# Designing a nanobody against a FeoA-like protein

The target is a ferrous iron transporter FeoA-like domain-containing protein from Eubacteriales.

Target sequence: MTIVDGMIDGTYIVTDISMEGPIMRRLESLGINSGTKLRLMNRKRNGTVIIKVRGTRWAIGKDIAGGILVNPAEGEDANGSN

Starting nanobody, numbered sequentially rather than by an antibody scheme: EVQVVESGGGLVQPGGSLRLSCAASGFSLESDFADIGWYRQAPGNQHERVAIITFLGRTEYPDSVKGRFTISRDNAKNTGYLQMNSLKSEDTAVYYCATALGIRPVDEYDYWGQGTQVTVSS

Backbone model:
């Protein structure tokens, strides 16, 4: 699944980034790569997703978010975690 | 300084066409992985999204304009466009271009222009 398909307040582990080149390197420079834990905070009407990674909230455009592949983190629920 | 500037608005009769431009400066639509959106606001209403084009070129339109409006981008000119055909009186509004960098801290705002008036009147 991609992070776009996640539940709001859900916690996920990145399994793969299906984009290449400058986008992938930008995500990696922010510490977003395979194994990264993130929380889906919100989705904007324009398709932008808001994620939280290590306490920092990032706005990610729809196309880029659609290339962030994730699995639910163990222990995920509606209460979520930071 | 980062900014976007709209142009191309004006007065047009119903059934007419206009092409709006959105010139970006201070950042690169391509290098900053920007999405481009066009929004409109009539007096007393909230902003309504009328088109978006993503960094990879995917487009979305609400039903109210689908088939009549076409968004495009020219990354080499750092400019987005909105082609508006078959204009109706209900399309009268101030039209805004907004750009969103593809990856940004949430505390940074999208970049919005000052708006360009489009008036459809017989």
């Amino acid at each position: 699944m991609t992070i776009v398909d996640g539940m709001i307040d859900g916690t996920y582990i990145v399994t793969d980034i299906s984009m290449e080149g400058p986008i992938m390197r930008r995500l990696e420079s922010l510490g977003i790569n395979s194994g990264t834990k993130l929380r889906l905070m919100n989705r904007k009407r324009n398709g932008t997703v808001i994620i939280k990674v290590r306490g920092t909230r990032w706005a990610i455009g729809k196309d880029i978010a659609g290339g962030i592949l994730v699995n639910p983190a163990e222990g995920e629920d509606a209460n979520g975690s930071n | 300084e980062v900014q976007v500037v709209e142009s191309g608005g004006g007065l047009v009769q119903p059934g007419g066409s206009l092409r709006l431009s959105c010139a970006a400066s201070g950042f690169s639509l391509e290098s900053d992985f920007a999405d481009i959106g066009w929004y409109r606001q009539a007096p007393g209403n909230q902003h309504e999204r009328v088109a978006i084009i993503t960094f990879l070129g995917r487009t979305e339109y609400p039903d109210s304009v689908k088939g009549r409006f076409t968004i495009s981008r020219d990354n080499a000119k750092n400019t987005g466009y909105l082609q508006m055909n078959s204009l109706k009186s209900e399309d009268t509004a101030v039209y805004y271009c907004a750009t969103a960098l593809g990856i940004r801290p949430v505390d940074e705002y999208d970049y919005w222009g000052q708006g360009t008036q489009v008036t459809v009147s017989s």

All structures and binding outcomes here are computed predictions, and none comes from a measurement.

## CDR3 and its neighbours

Trial 1 makes R104S in the binder's CDR3. R104 lies against target A59 and shares a backbone hydrogen bond with it, while its positive charge sits near target K44. Predicted affinity is higher, and this variant becomes the parent, the design that subsequent mutations build on. Serine keeps the backbone bond, and binder Y109 settles against target K44, T48 and A59, although binder F33 leaves target R26. Relief of charge repulsion is a likely reason for the gain.

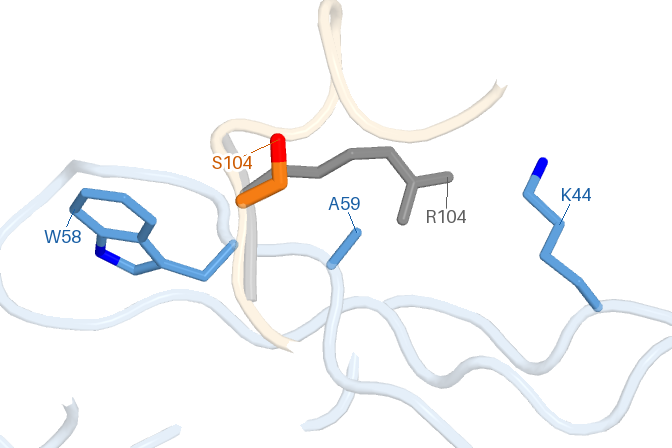
R104S near target K44, W58 and A59, with the old side chain gray, the new one orange and target residues blue. In every panel, a dashed line is a polar contact in that particular model; some don't hold up in repeat predictions, and the text doesn't count them.

Trial 2 combines T54N+V106A. In CDR2, T54 touches and hydrogen-bonds to target D63; in CDR3, V106 contacts target I50 and R57 and pairs with the latter's backbone. Computed binding goes up, so both mutations are kept. N54 retains the hydrogen bond, and A106 preserves valine's contacts. Binder D32 and F33 now engage target R26, while binder F55 and L56 stop resting on target D63. Neither mutation can be credited separately.

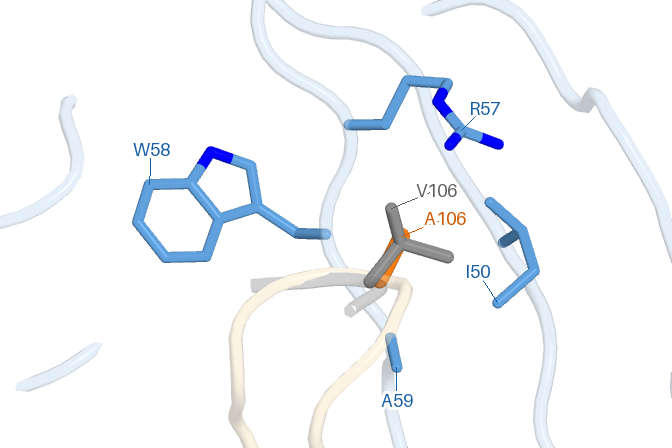
V106A beside target I50, R57, W58 and A59.

Trial 3 tests D107Q, at a CDR3 position with no lasting target contact. Predicted binding is essentially unchanged, and the parent stays. Glutamine finds no partner either, which probably explains why the charge matters little.

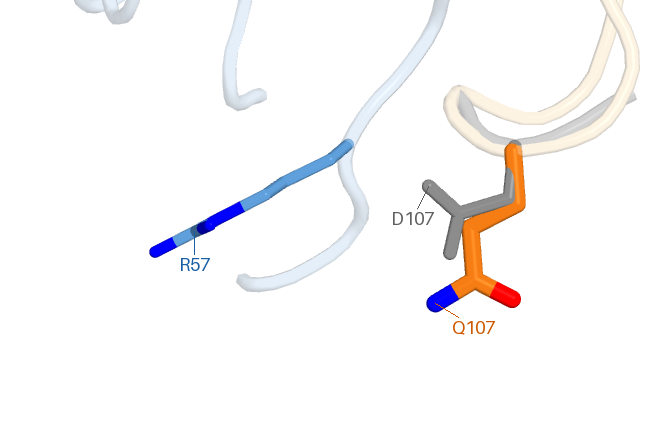
D107Q with target R57.

Trial 4 introduces S104W where serine pairs with the backbone of target A59. Predicted affinity is about the same, so S104 remains. Tryptophan keeps that bond and binder Y109 gains contact with target N46, but binder N54 and A106 lose their hydrogen bonds to the target. These changes may cancel. Tolerance of so large a residue suggests that arginine's drawback here is charge more than size.

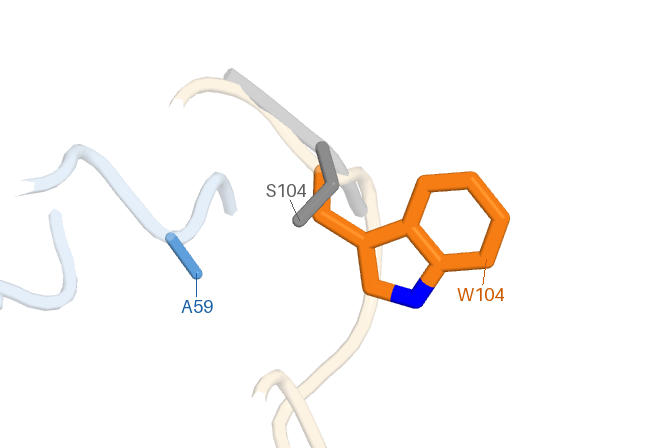
S104W next to target A59.

## CDR1, CDR2 and the target helices

Trial 5 makes D32Q in CDR1, replacing an aspartate that forms a salt bridge with target R26. Computed binding holds level, and the mutation is not kept. Glutamine only grazes R26, so the bridge seems to add little, as is common where water competes for charged groups.

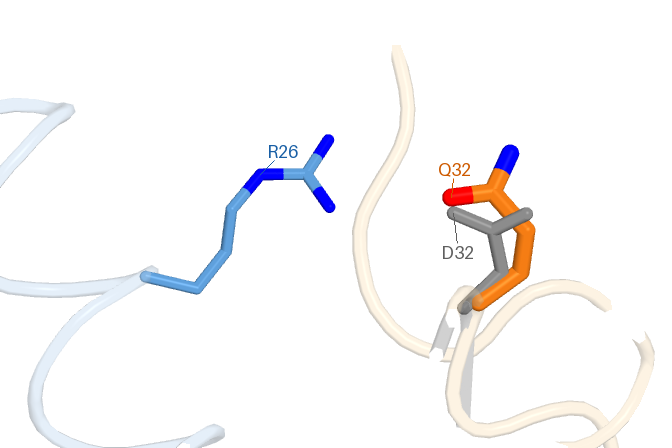
D32Q with target R26.

Trial 6 tests L56R in CDR2, where the parent's leucine has no stable contact. Predicted binding is stronger, and R56 joins the parent. Arginine forms a salt bridge with E20 in a target loop. Its length and positive charge probably let it use a partner unavailable to leucine.

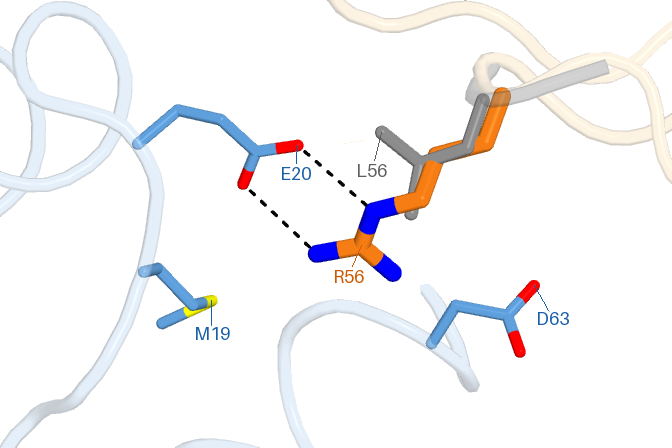
L56R with target M19, E20 and D63.

Trial 7 combines F33W+N54E+R58H. Binder F33 rests against target P22, I23, R26 and I64, and N54 hydrogen-bonds to target D63. Binder R58 forms a salt bridge with that aspartate but also lies near target K62. Predicted affinity is lower, and the parent is retained. W33 keeps the same partners, H58 has no persistent contact, and E54 places a negative charge beside D63. That repulsion is a plausible cause, despite a new bridge from binder R56 to D63, but the mutations are not separated.

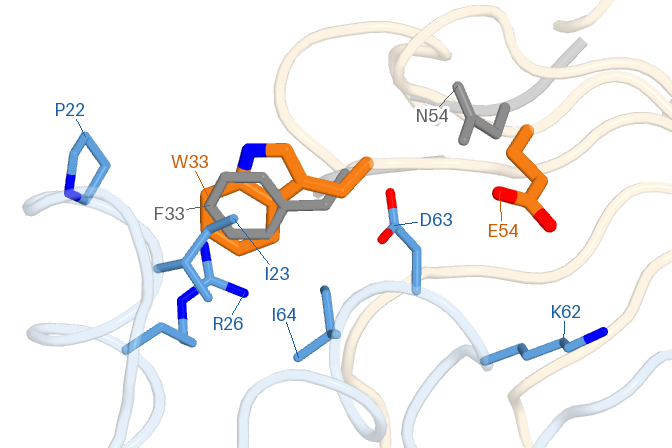
F33W+N54E among target P22, I23, R26, K62, D63 and I64.

## The target strands around K44 and A59

Trial 8 makes S104D+Y109F. Binder S104 bonds to the backbone of target A59, and Y109 leans on target K44, T48 and A59. Computed binding goes down sharply, and the pair is discarded. No reliable bound arrangement emerges, so contacts cannot explain the loss. The added charge, the missing tyrosine hydroxyl or both could be responsible.

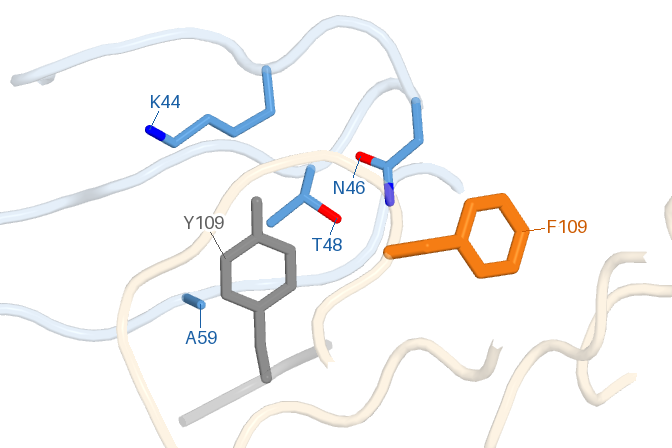
Y109F overlaid on the parent's pose, with target K44, N46, T48 and A59.

## Around target D63 and R26

Trial 9 tests R58T, replacing the arginine that bridges to target D63 close to target K62. Predicted affinity is comparable, and the parent stays. Threonine makes no stable contact. Losing an attraction and a repulsion together may leave the balance unchanged.

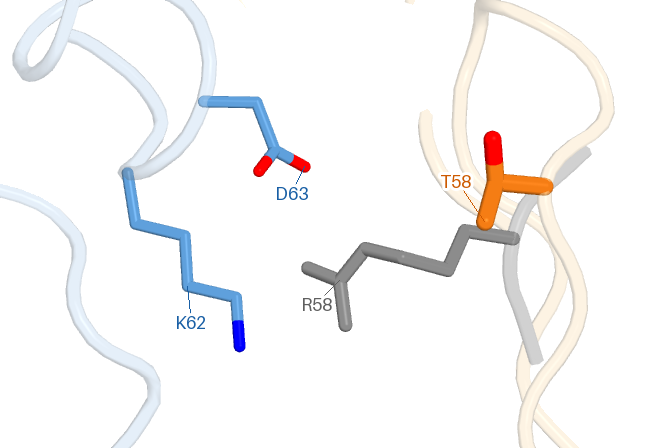
R58T with target K62 and D63.

Trial 10 makes D32Y, again changing the salt-bridge partner of target R26. Computed binding hardly moves, so D32 remains. Tyrosine does not engage the target, further evidence that this bridge is dispensable.

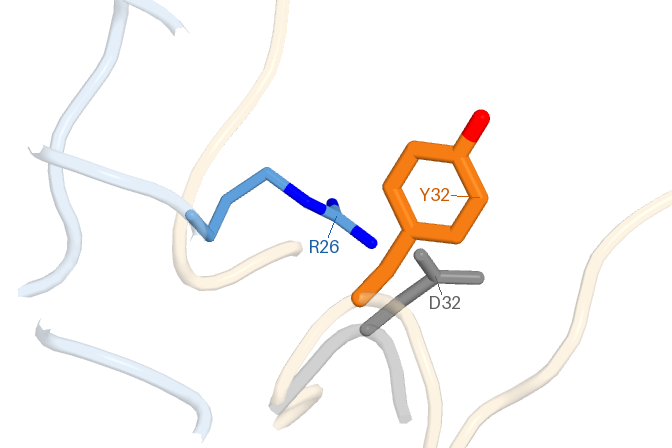
D32Y with target R26.

Trial 11 introduces N54H where asparagine hydrogen-bonds to target D63. The mutation is expected to reduce affinity and is set aside. Histidine only brushes D63. The lost hydrogen bond probably outweighs any benefit from binder D35 no longer lying near that like charge.

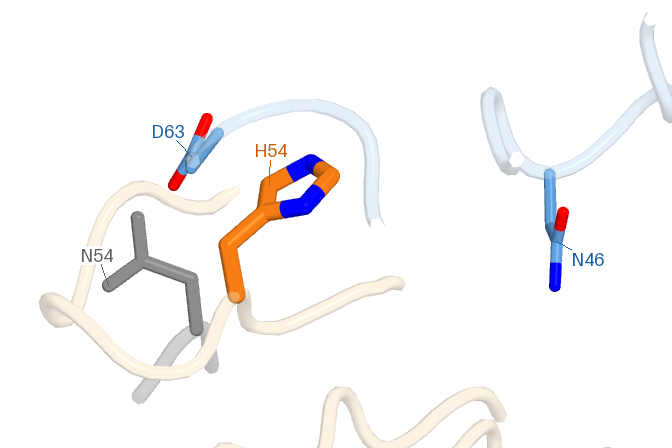
N54H near target N46 and D63.

Trial 12 tests S31E in CDR1, where the serine's backbone hydrogen-bonds to target R26. Predicted binding is similar, leaving the parent in place. Glutamate makes only marginal contact with R26, so the opposite charges apparently form no useful pair.

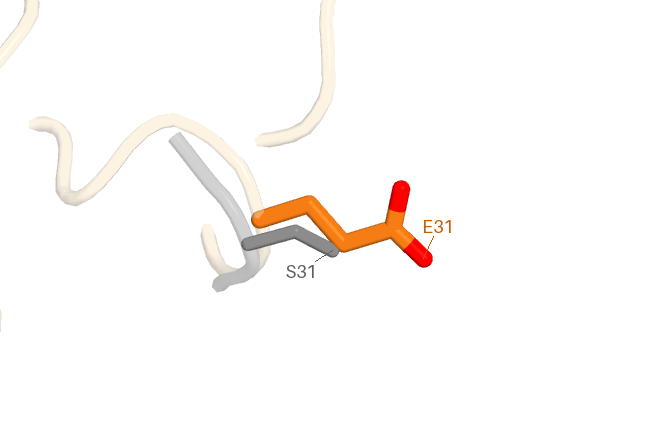
S31E, with no target residue close enough to draw.

Trial 13 combines S31E+N54H+R58T. In the parent, S31 bonds to target R26, while N54 and R58 both engage target D63. Together the mutations are expected to enhance affinity, and all three are carried forward. H54 now nestles against target K62 and D63, and the backbones of binder T58 and R56 hydrogen-bond to D63. R56 also lies along target M19 and I23. Binder E31 just skims R26, and binder F33, F55 and I103 lose contact with target I64.

Singly, two of these mutations are neutral and one is unfavorable. One interpretation is that the shorter residue at 58 lets CDR2 settle differently, accommodating histidine and presenting its backbone to D63. A mutation's value can depend on its neighbours.

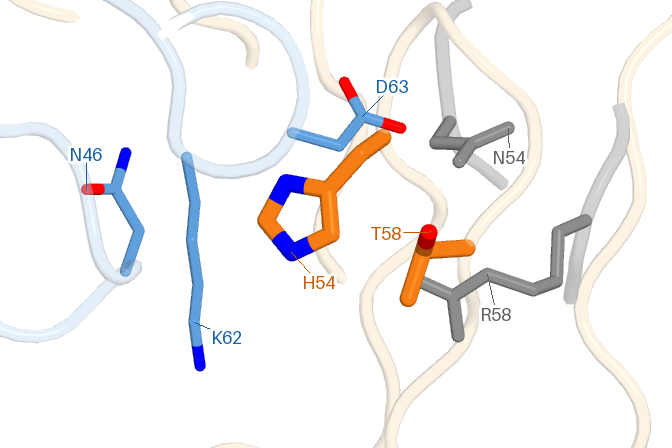
N54H+R58T with target N46, K62 and D63.

## Across the binding loops

Trial 14 makes L101P in CDR3, where leucine has no sustained target contact. Computed binding goes up, and P101 enters the parent. Proline has no such contact either, so direct interactions do not explain the gain. Its ring may restrain the loop in a shape suited to pairing with the target strand.

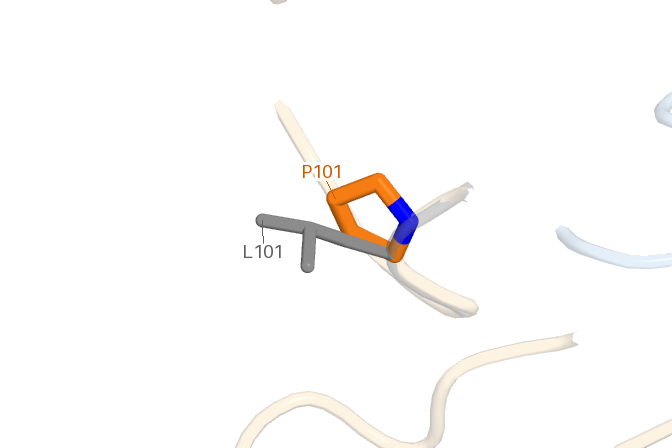
L101P, with no target residue near enough to show.

Trial 15 tests H54S+R56F. Binder H54 contacts target K62 and D63. Binder R56 touches target M19, I23 and I64, bridges to E20 and hydrogen-bonds with D63. Predicted binding is much weaker, and the parent stands. The variant cannot be placed reliably on the target, so its contacts are unknown. Phenylalanine cannot form a salt bridge and serine offers less packing surface, so either could contribute.

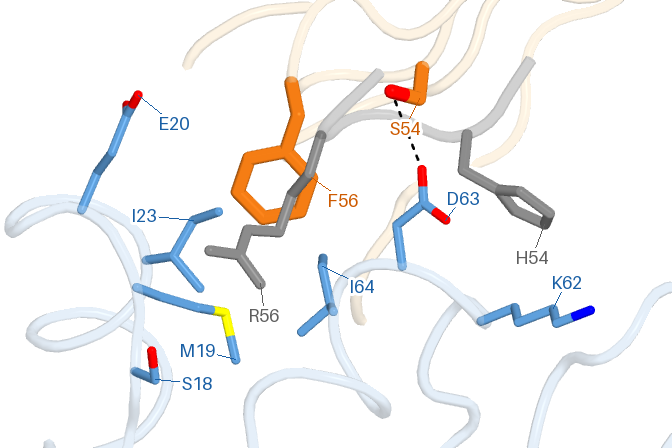
H54S+R56F with target S18, M19, E20, I23, K62, D63 and I64.

Trial 16 makes F33A+P105A. Binder F33 covers target P22, I23 and R26, while P105 sits against target W58. Predicted affinity is far lower, and neither mutation is kept. A33 reaches only I23, and A105 scarcely meets target R57, W58 and A59. Binder R56 also loses contact with I23 and its bond to the backbone of target D63. Reduced nonpolar packing is the likely cause, though each site's share is unknown.

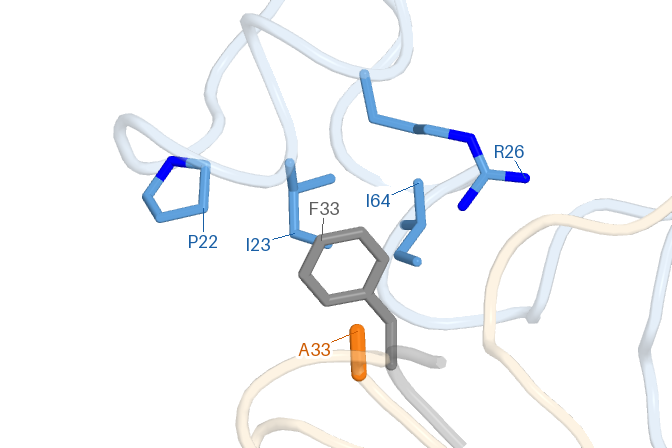
F33A with target P22, I23, R26 and I64.

## What the predictions favor

The best design overall comes from trial 14 and carries S31E+T54H+L56R+R58T+L101P+R104S+V106A. Its predicted binding is far stronger than that of the starting nanobody, and its interface is modelled with confidence.

Final sequence: EVQVVESGGGLVQPGGSLRLSCAASGFSLEEDFADIGWYRQAPGNQHERVAIIHFRGTTEYPDSVKGRFTISRDNAKNTGYLQMNSLKSEDTAVYYCATAPGISPADEYDYWGQGTQVTVSS

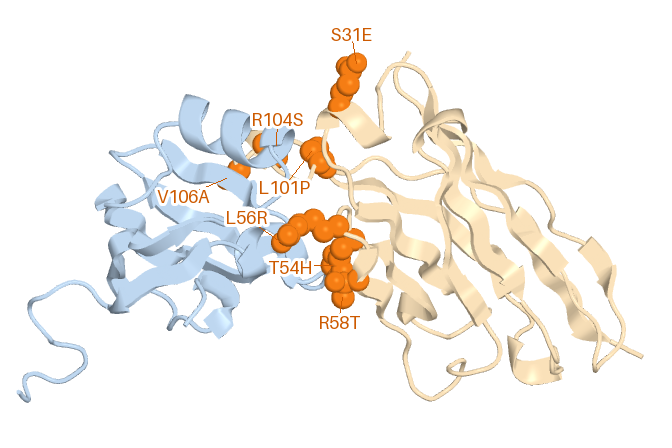
The final complex, with the target pale blue, the binder pale orange and side chains that differ from the start as orange spheres.

The predictions favor a CDR3 that pairs along the target's backbone, with binder G102, S104 and A106 bonding to target G61, A59 and R57, respectively. Position 104 suits an uncharged residue, alanine suffices at 106, and proline is preferred to leucine at 101. Nonpolar side chains supply the packing: binder F33 against target P22, I23 and R26, binder P105 against target W58, and the untested binder I103 against target R26, L27 and I60.

In CDR2, the predictions favor arginine at 56 to reach target E20. Binder position 54 should engage target D63, through asparagine or, better, through histidine accompanied by E31 and T58. Binder positions 32 and 107 tolerate the substitutions tried.

Predicted affinity suffers with arginine at 104 beside target K44, and with histidine introduced alone at 54. It also falls in combinations that put an acid at 54 or 104, replace H54 and R56 together, or trim both F33 and P105 to alanine.